Researcher: The target is the STAS/SEC14 domain-containing protein from Chryseobacterium.

Target sequence: MITILNDAPENVAAFNATGEINREDFDNLVIPHVRNKVEKFDELNYLLYLDTDFTNTDVKSWLKSSLSEINNISHYNRAAIVSNDNEIQKFTDIPGFSNFKFFPKDNVYNALYWCNNGNEPEYKE

Starting minibinder: NVEDMTSEELAIRETRLEIRLPVLKKAYAKAVKQGKKLRAALFMFQIKQTQAQLRRVRERMANQ

Predicted complex (target, then binder):
Amino acid sequence: MITILNDAPENVAAFNATGEINREDFDNLVIPHVRNKVEKFDELNYLLYLDTDFTNTDVKSWLKSSLSEINNISHYNRAAIVSNDNEIQKFTDIPGFSNFKFFPKDNVYNALYWCNNGNEPEYKE
Amino acid sequence: NVEDMTSEELAIRETRLEIRLPVLKKAYAKAVKQGKKLRAALFMFQIKQTQAQLRRVRERMANQ
Repeated sequence: MITILNDAPENVAAFNATGEINREDFDNLVIPHVRNKVEKFDELNYLLYLDTDFTNTDVKSWLKSSLSEINNISHYNRAAIVSNDNEIQKFTDIPGFSNFKFFPKDNVYNALYWCNNGNEPEYKE
Repeated sequence: NVEDMTSEELAIRETRLEIRLPVLKKAYAKAVKQGKKLRAALFMFQIKQTQAQLRRVRERMANQ
């Protein structure tokens, strides 16, 4: 199931994915929300929070296909994937995709900040 | 920075950080309860930052 994270900055299209990923949520929630963000801001900053394990899905293949479909709407400026899954964290280089980063769940704010600003936040003294 | 602070300055900073931390923890808990995952992430980042700053101040005070 995919849901919109409505507490993101307006220039970031952010989603939570939990349980099984279905095509209906992608087509009916993700794609329209991405289109609206692109229409409003003339750019796409994408964040996907992978909240649970995907037991019967090749997540690497799904991420590639979903990013490809999103990129067909608008070439994303930055894309962040947030997950603690070791298989996803090893998936740091997707051939043909630039400005793409993986973040652990402890660093979801860093992912969001990077999507919004192009750099990661630093601790203040 | 903490390396240049006097004992009095370190004590003031420690107090300010100790006051800030429960405020941030309460805000975090509220964001979690409301299902505001990204807002909660912001507060967790600030909690971790405050805890790190507090550790540095306490280490500096212990080494005076």

Modeller: All structures and outcomes here come from computational prediction, with nothing measured in an assay.

Researcher: What does the binder mutation p.Leu38Lys do?

Modeller: The predicted effect is strongly negative. Leu38, in the binder's second helix, rests against the target's Leu5, Asp7, Ala8 and Leu112, and its backbone hydrogen-bonds to Asp7. The lysine design cannot be placed reliably, but burying a charge among mostly nonpolar neighbours is probably costly.

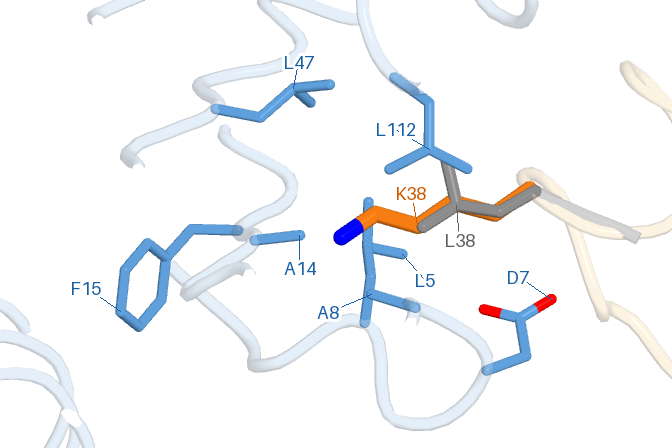
p.Leu38Lys overlaid on the earlier pose, with the old side chain gray, the new one orange, and target residues including Leu5, Asp7, Ala8 and Leu112 blue. Only one of the repeated predictions is pictured each time, with dashes for its possible hydrogen bonds; the text counts only contacts that most of the models share.

Researcher: And next door, p.Lys37Ala?

Modeller: It comes out far behind in the prediction. Lys37 lies against target Leu5 and Tyr49, with a salt bridge to Asp51 and a backbone hydrogen bond to Asp7. Alanine's contacts are uncertain, though a methyl group seems too short to cover that surface.

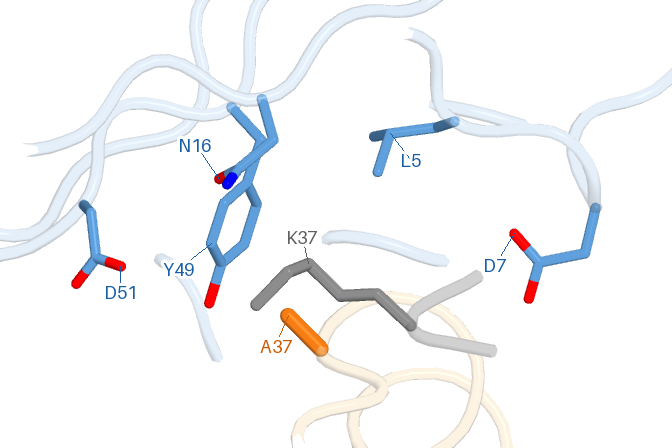
p.Lys37Ala with target Leu5, Asp7, Asn16, Tyr49 and Asp51.

Researcher: How does p.Phe45Val fare?

Modeller: It is computed to be highly unfavorable. Farther along the same helix, Phe45 meets the rings of target Tyr109, Pro121 and Tyr123. No dependable arrangement emerges with valine, which is also hydrophobic but presumably lacks the reach and flat face those rings suit.

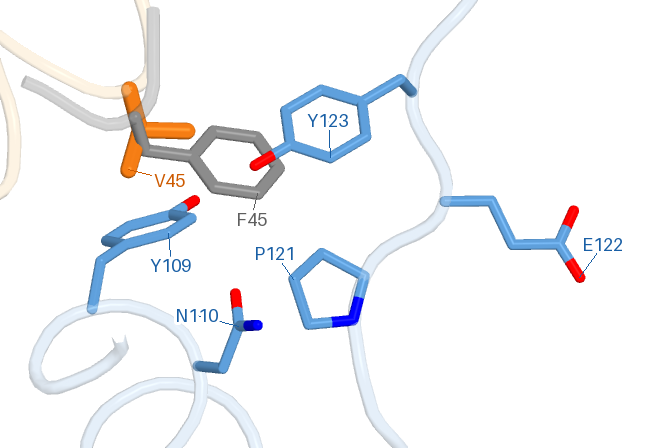
p.Phe45Val beside target Tyr109, Pro121 and Tyr123.

Researcher: What about p.Phe45Lys?

Modeller: That is expected to hurt badly. Where this design would sit is unclear. Lysine has length, but a flexible chain with a charged tip is probably a poor substitute for a ring beside the target's tyrosines and proline.

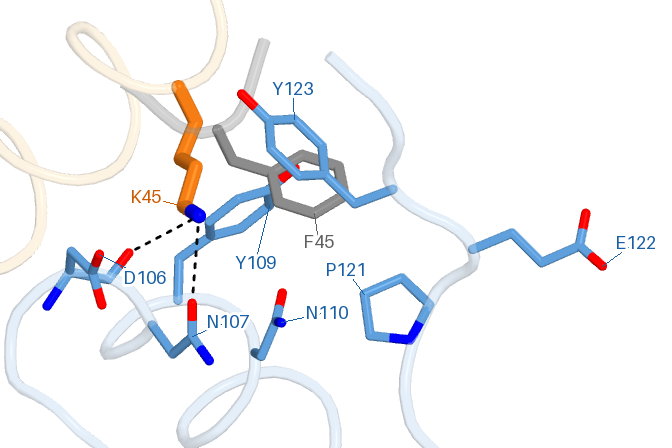
p.Phe45Lys with target residues including Asp106, Tyr109, Pro121 and Tyr123.

Researcher: And p.Phe45His?

Modeller: It falls behind in the prediction, though by less than valine or lysine. Its placement is also uncertain. Histidine may preserve some of phenylalanine's flat packing while being too small and polar to replace it fully.

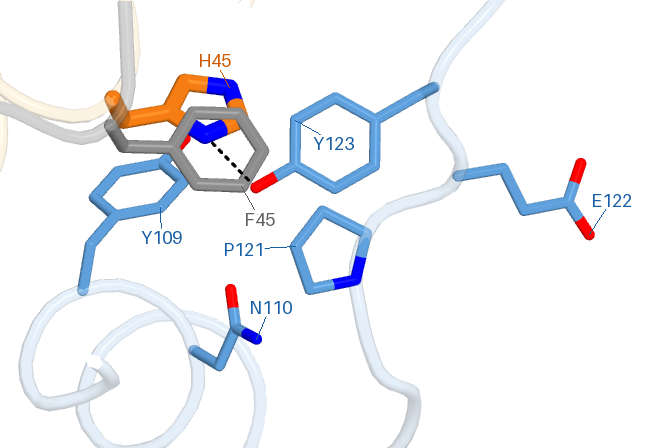
p.Phe45His near target Tyr109, Pro121 and Tyr123.

Researcher: What happens with p.Leu38Ala?

Modeller: The mutation is computed to be very unfavorable, and it yields no trustworthy bound structure. Alanine adds no charge, so simply losing leucine's bulk against target Leu5, Ala8 and Leu112 appears enough to do damage.

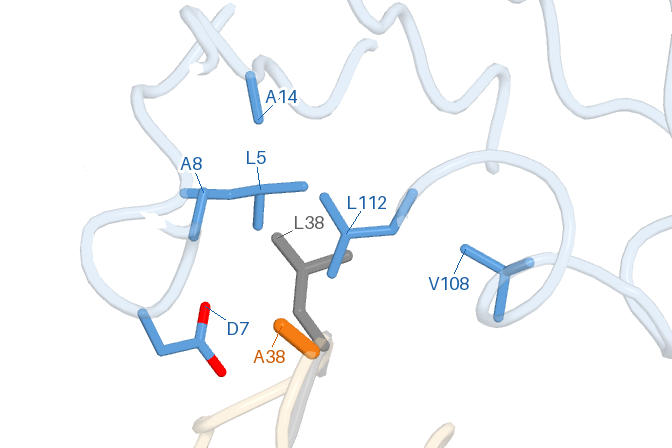
p.Leu38Ala overlaid on the earlier pose, with target Leu5, Asp7, Ala8 and Leu112.

Researcher: How about p.Gln49Phe?

Modeller: Its predicted effect is negative. Gln49, also in the binder's second helix, leans on target Tyr123. Phenylalanine could in principle stack against a tyrosine, but the modelled complex is too uncertain to show its contacts. A rigid ring may fit poorly here.

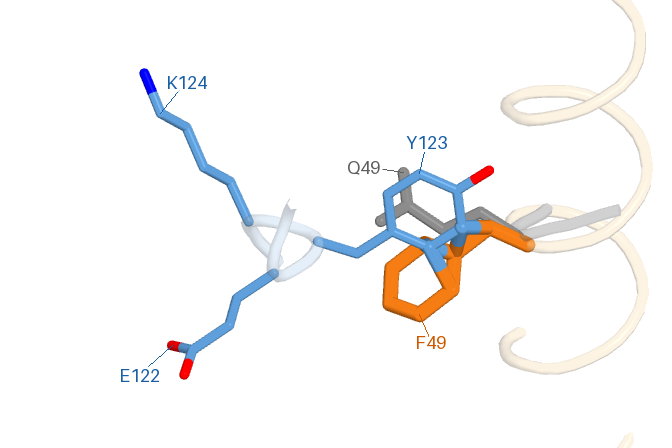
p.Gln49Phe with target Glu122, Tyr123 and Lys124.

Researcher: And p.Gln49Tyr at that binder position?

Modeller: This too is expected to hurt, again without a reliable placement. Adding a hydroxyl does not rescue the ring, suggesting that size or shape matters where glutamine meets target Tyr123.

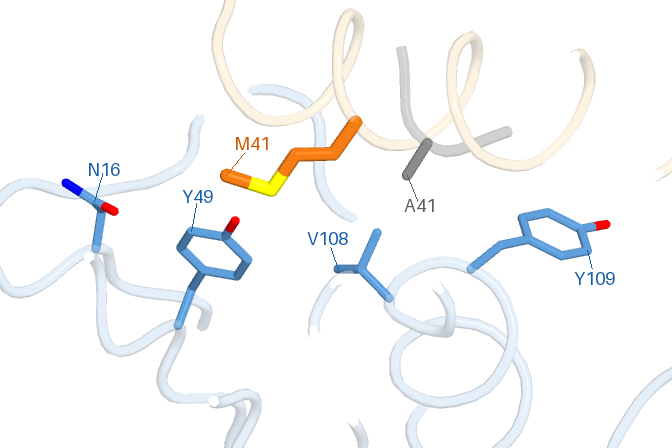
p.Ala41Met with target Asn16, Tyr49, Val108 and Tyr109.

Researcher: What does p.Ala41Met do?

Modeller: It comes out far behind in the prediction, so the starting sequence remains the working design. Ala41, in the second helix, already touches target Val108 and Tyr109 with just a methyl group. Methionine's contacts are unresolved, but it probably crowds a narrow gap.

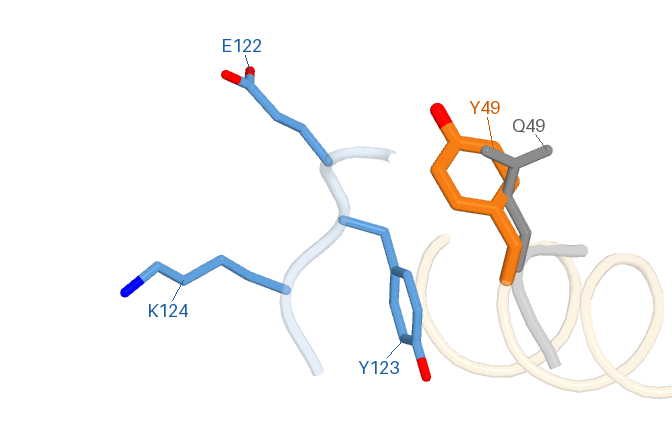
p.Gln49Tyr with target Glu122, Tyr123 and Lys124.

Researcher: How does p.Ala52Trp fare?

Modeller: The predicted effect is positive, and this becomes the working design. Ala52 has no consistent target contact, whereas tryptophan reaches from the second helix to Tyr123 and Glu125 in the target's terminal loop. Hydrogen bonds also appear from binder Val2's backbone to target Glu125, and from binder Gln49 to the backbone of target Lys124. The broad ring plausibly gives that loop a surface to settle against.

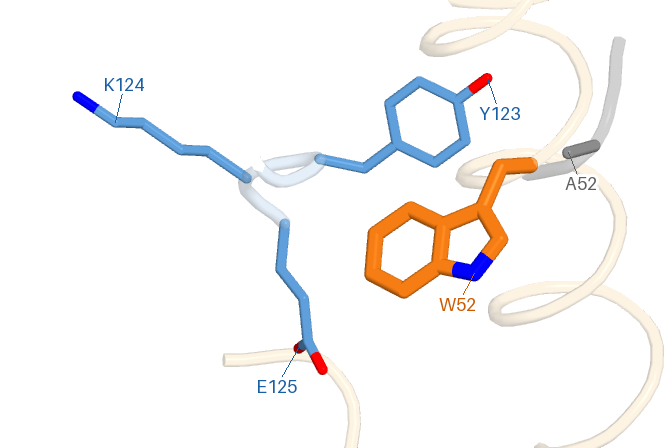
p.Ala52Trp beside target Tyr123, Lys124 and Glu125.

Researcher: What about p.Gln49Asn?

Modeller: The prediction is essentially unchanged, so Gln49 stays. Asparagine keeps both the contact with target Tyr123 and the hydrogen bond to Lys124's backbone, while binder Trp52 now touches Lys124 too. Either amide seems able to do this job.

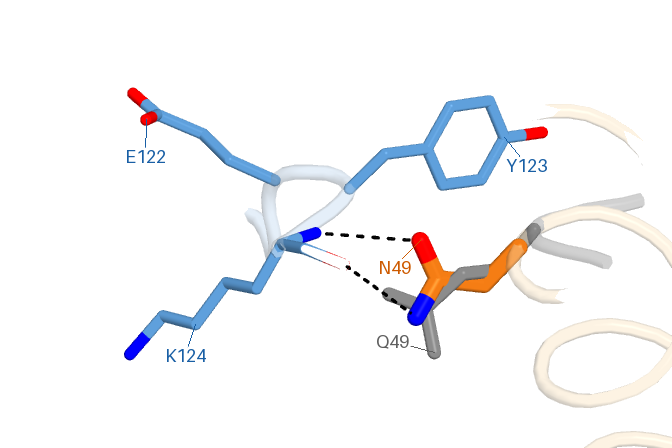
p.Gln49Asn with target Glu122, Tyr123 and Lys124.

Researcher: And p.Ala41Gly?

Modeller: It comes out far ahead in the prediction and joins the working design. Glycine only grazes target Val108 and Tyr109, which alanine presses against. Elsewhere, binder Met44 gains contact with target Asp106, binder Lys48 forms a salt bridge to that aspartate, and binder Lys37 settles against target Asp51, although binder Leu38 loses its backbone hydrogen bond to target Asp7. Glycine usually costs helix stability, but removing the methyl may let this helix sit closer.

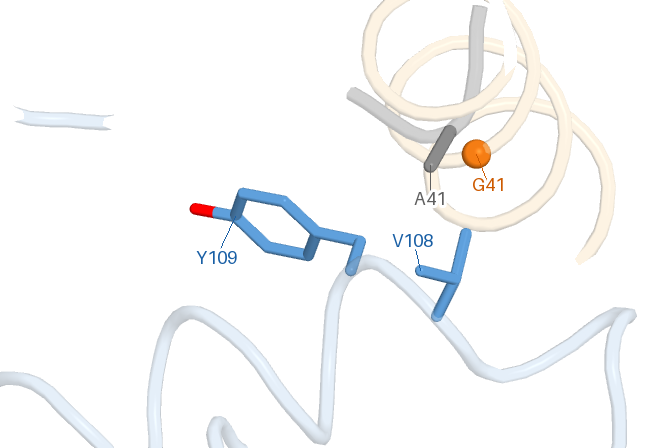
p.Ala41Gly opposite target Val108 and Tyr109.

Researcher: What happens with p.Lys37Ile?

Modeller: It is computed to be favorable and is carried forward. Lysine at this stage touches target Asn16, Tyr49 and Asp51, with a salt bridge to the last. Isoleucine gives up Asp51 and lies against Leu5, Asn16 and Tyr49, while binder Lys48 gains a hydrogen bond to the backbone of target Asp106. Nonpolar packing apparently matters more here than charge, which would also explain alanine's result.

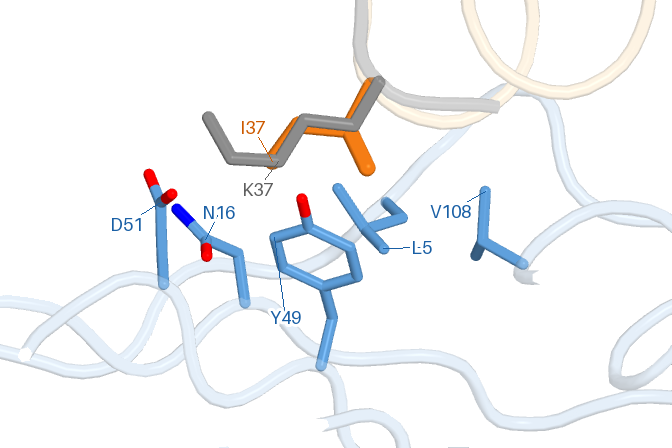
p.Lys37Ile with target Leu5, Asn16, Tyr49 and Asp51.

Researcher: How does p.Phe45Lys fare in this working design?

Modeller: The predicted effect is negative, so Phe45 stays. Lysine still touches target Tyr109 and Pro121 but loses Tyr123, and a new contact between binder Gln49 and target Lys124 does not appear to compensate. Phenylalanine's value may lie in spanning both tyrosines.

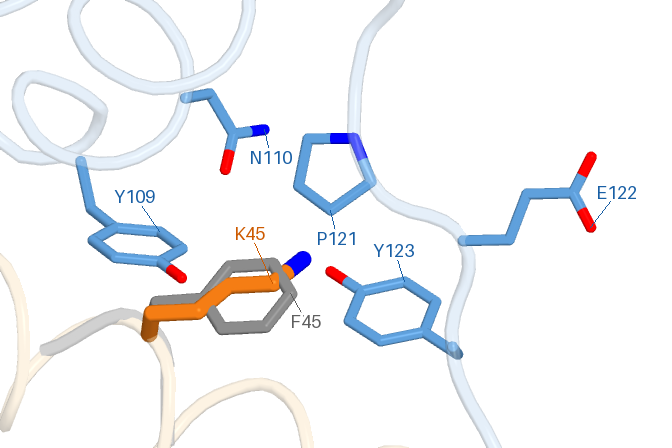
p.Phe45Lys beside target Tyr109, Pro121 and Tyr123.

Researcher: What does p.Ile37Ser do?

Modeller: It is expected to hurt, and Ile37 is retained. Serine keeps contact with target Tyr49 but loses Leu5 and Asn16. Binder Lys48 also loses its salt bridge and hydrogen bond to target Asp106. Like alanine, serine is probably too small to fill this site.

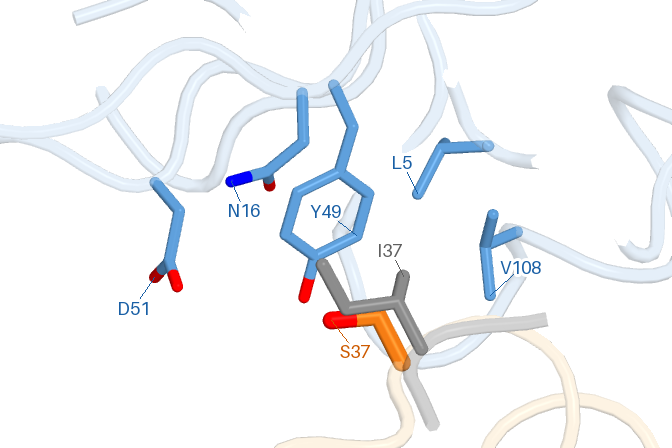
p.Ile37Ser with target Leu5, Asn16, Tyr49 and Asp51.

Researcher: And p.Val2His, in the binder's N-terminal loop?

Modeller: It comes out about level in the prediction and is not adopted. Val2 touches target Glu125 and hydrogen-bonds to it through the backbone, while histidine makes no lasting target contact. Those interactions therefore seem to contribute little.

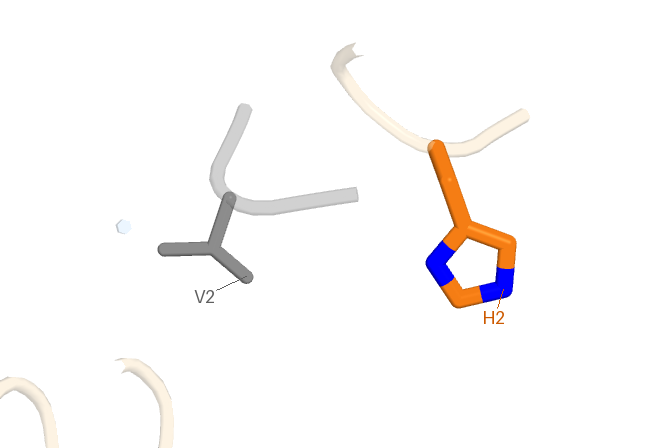
p.Val2His with the old binder overlaid on the new pose and no target residue near enough to draw.

Researcher: What about p.Asn1Leu?

Modeller: The computed effect is roughly neutral, so Asn1 stays. Asparagine only brushes target Glu125, and leucine finds no stable partner. Binder Glu3 comes near the similarly charged Glu125, with no evident net penalty.

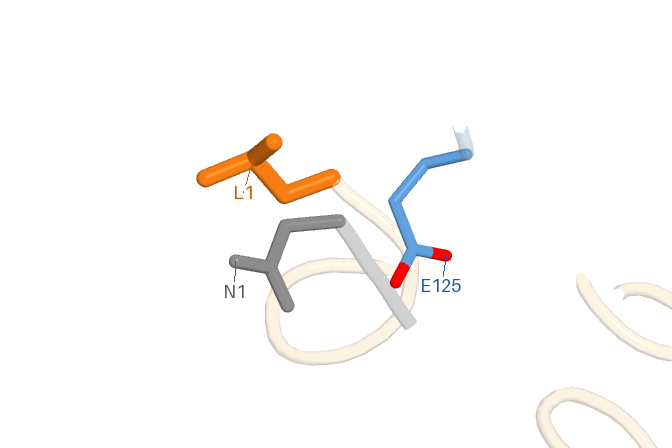
p.Asn1Leu with target Glu125.

Researcher: Which design is best overall?

Modeller: The one carrying p.Lys37Ile, p.Ala41Gly and p.Ala52Trp. It comes out far ahead of the start in the prediction, with a confidently modelled interface.

Final sequence: NVEDMTSEELAIRETRLEIRLPVLKKAYAKAVKQGKILRAGLFMFQIKQTQWQLRRVRERMANQ

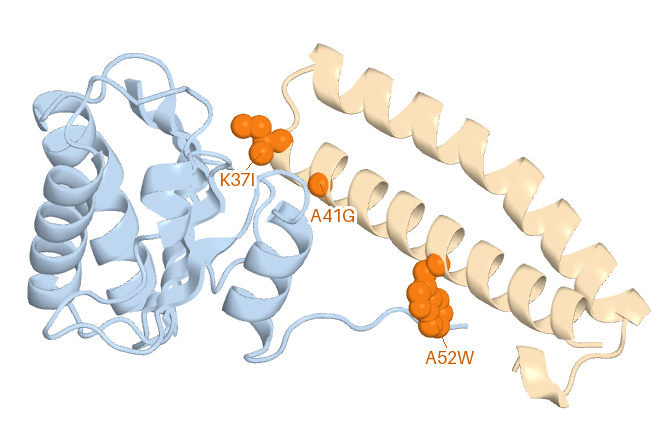
The whole final complex, with the target pale blue, the binder pale orange, and side chains that differ from the start as orange spheres.

Researcher: What does this target want from a binder?

Modeller: The predictions favor an interface carried by the binder's second helix. At one end, they favor substantial nonpolar side chains: Ile37 against target Leu5, Asn16 and Tyr49, and Leu38 against target Leu5, Ala8 and Leu112. Binder position 41, opposite target Val108 and Tyr109, does best as glycine, which seems to let binder Met44 and Lys48 reach target Asp106.

Farther along, they favor aromatic rings: Phe45 across target Tyr109, Pro121 and Tyr123, and Trp52 along target Tyr123 to Glu125. Between them, binder position 49 suits an amide that can hydrogen-bond to the backbone of target Lys124. Binder Gln53 and Arg56 add polar contacts to that loop, though no mutation tests them.

The predictions disfavor small side chains at binder position 37, alanine or lysine at 38, bulk at 41, valine, lysine or histidine at 45, and aromatic rings at 49. They are largely indifferent to the mutations tried at the binder's N terminus.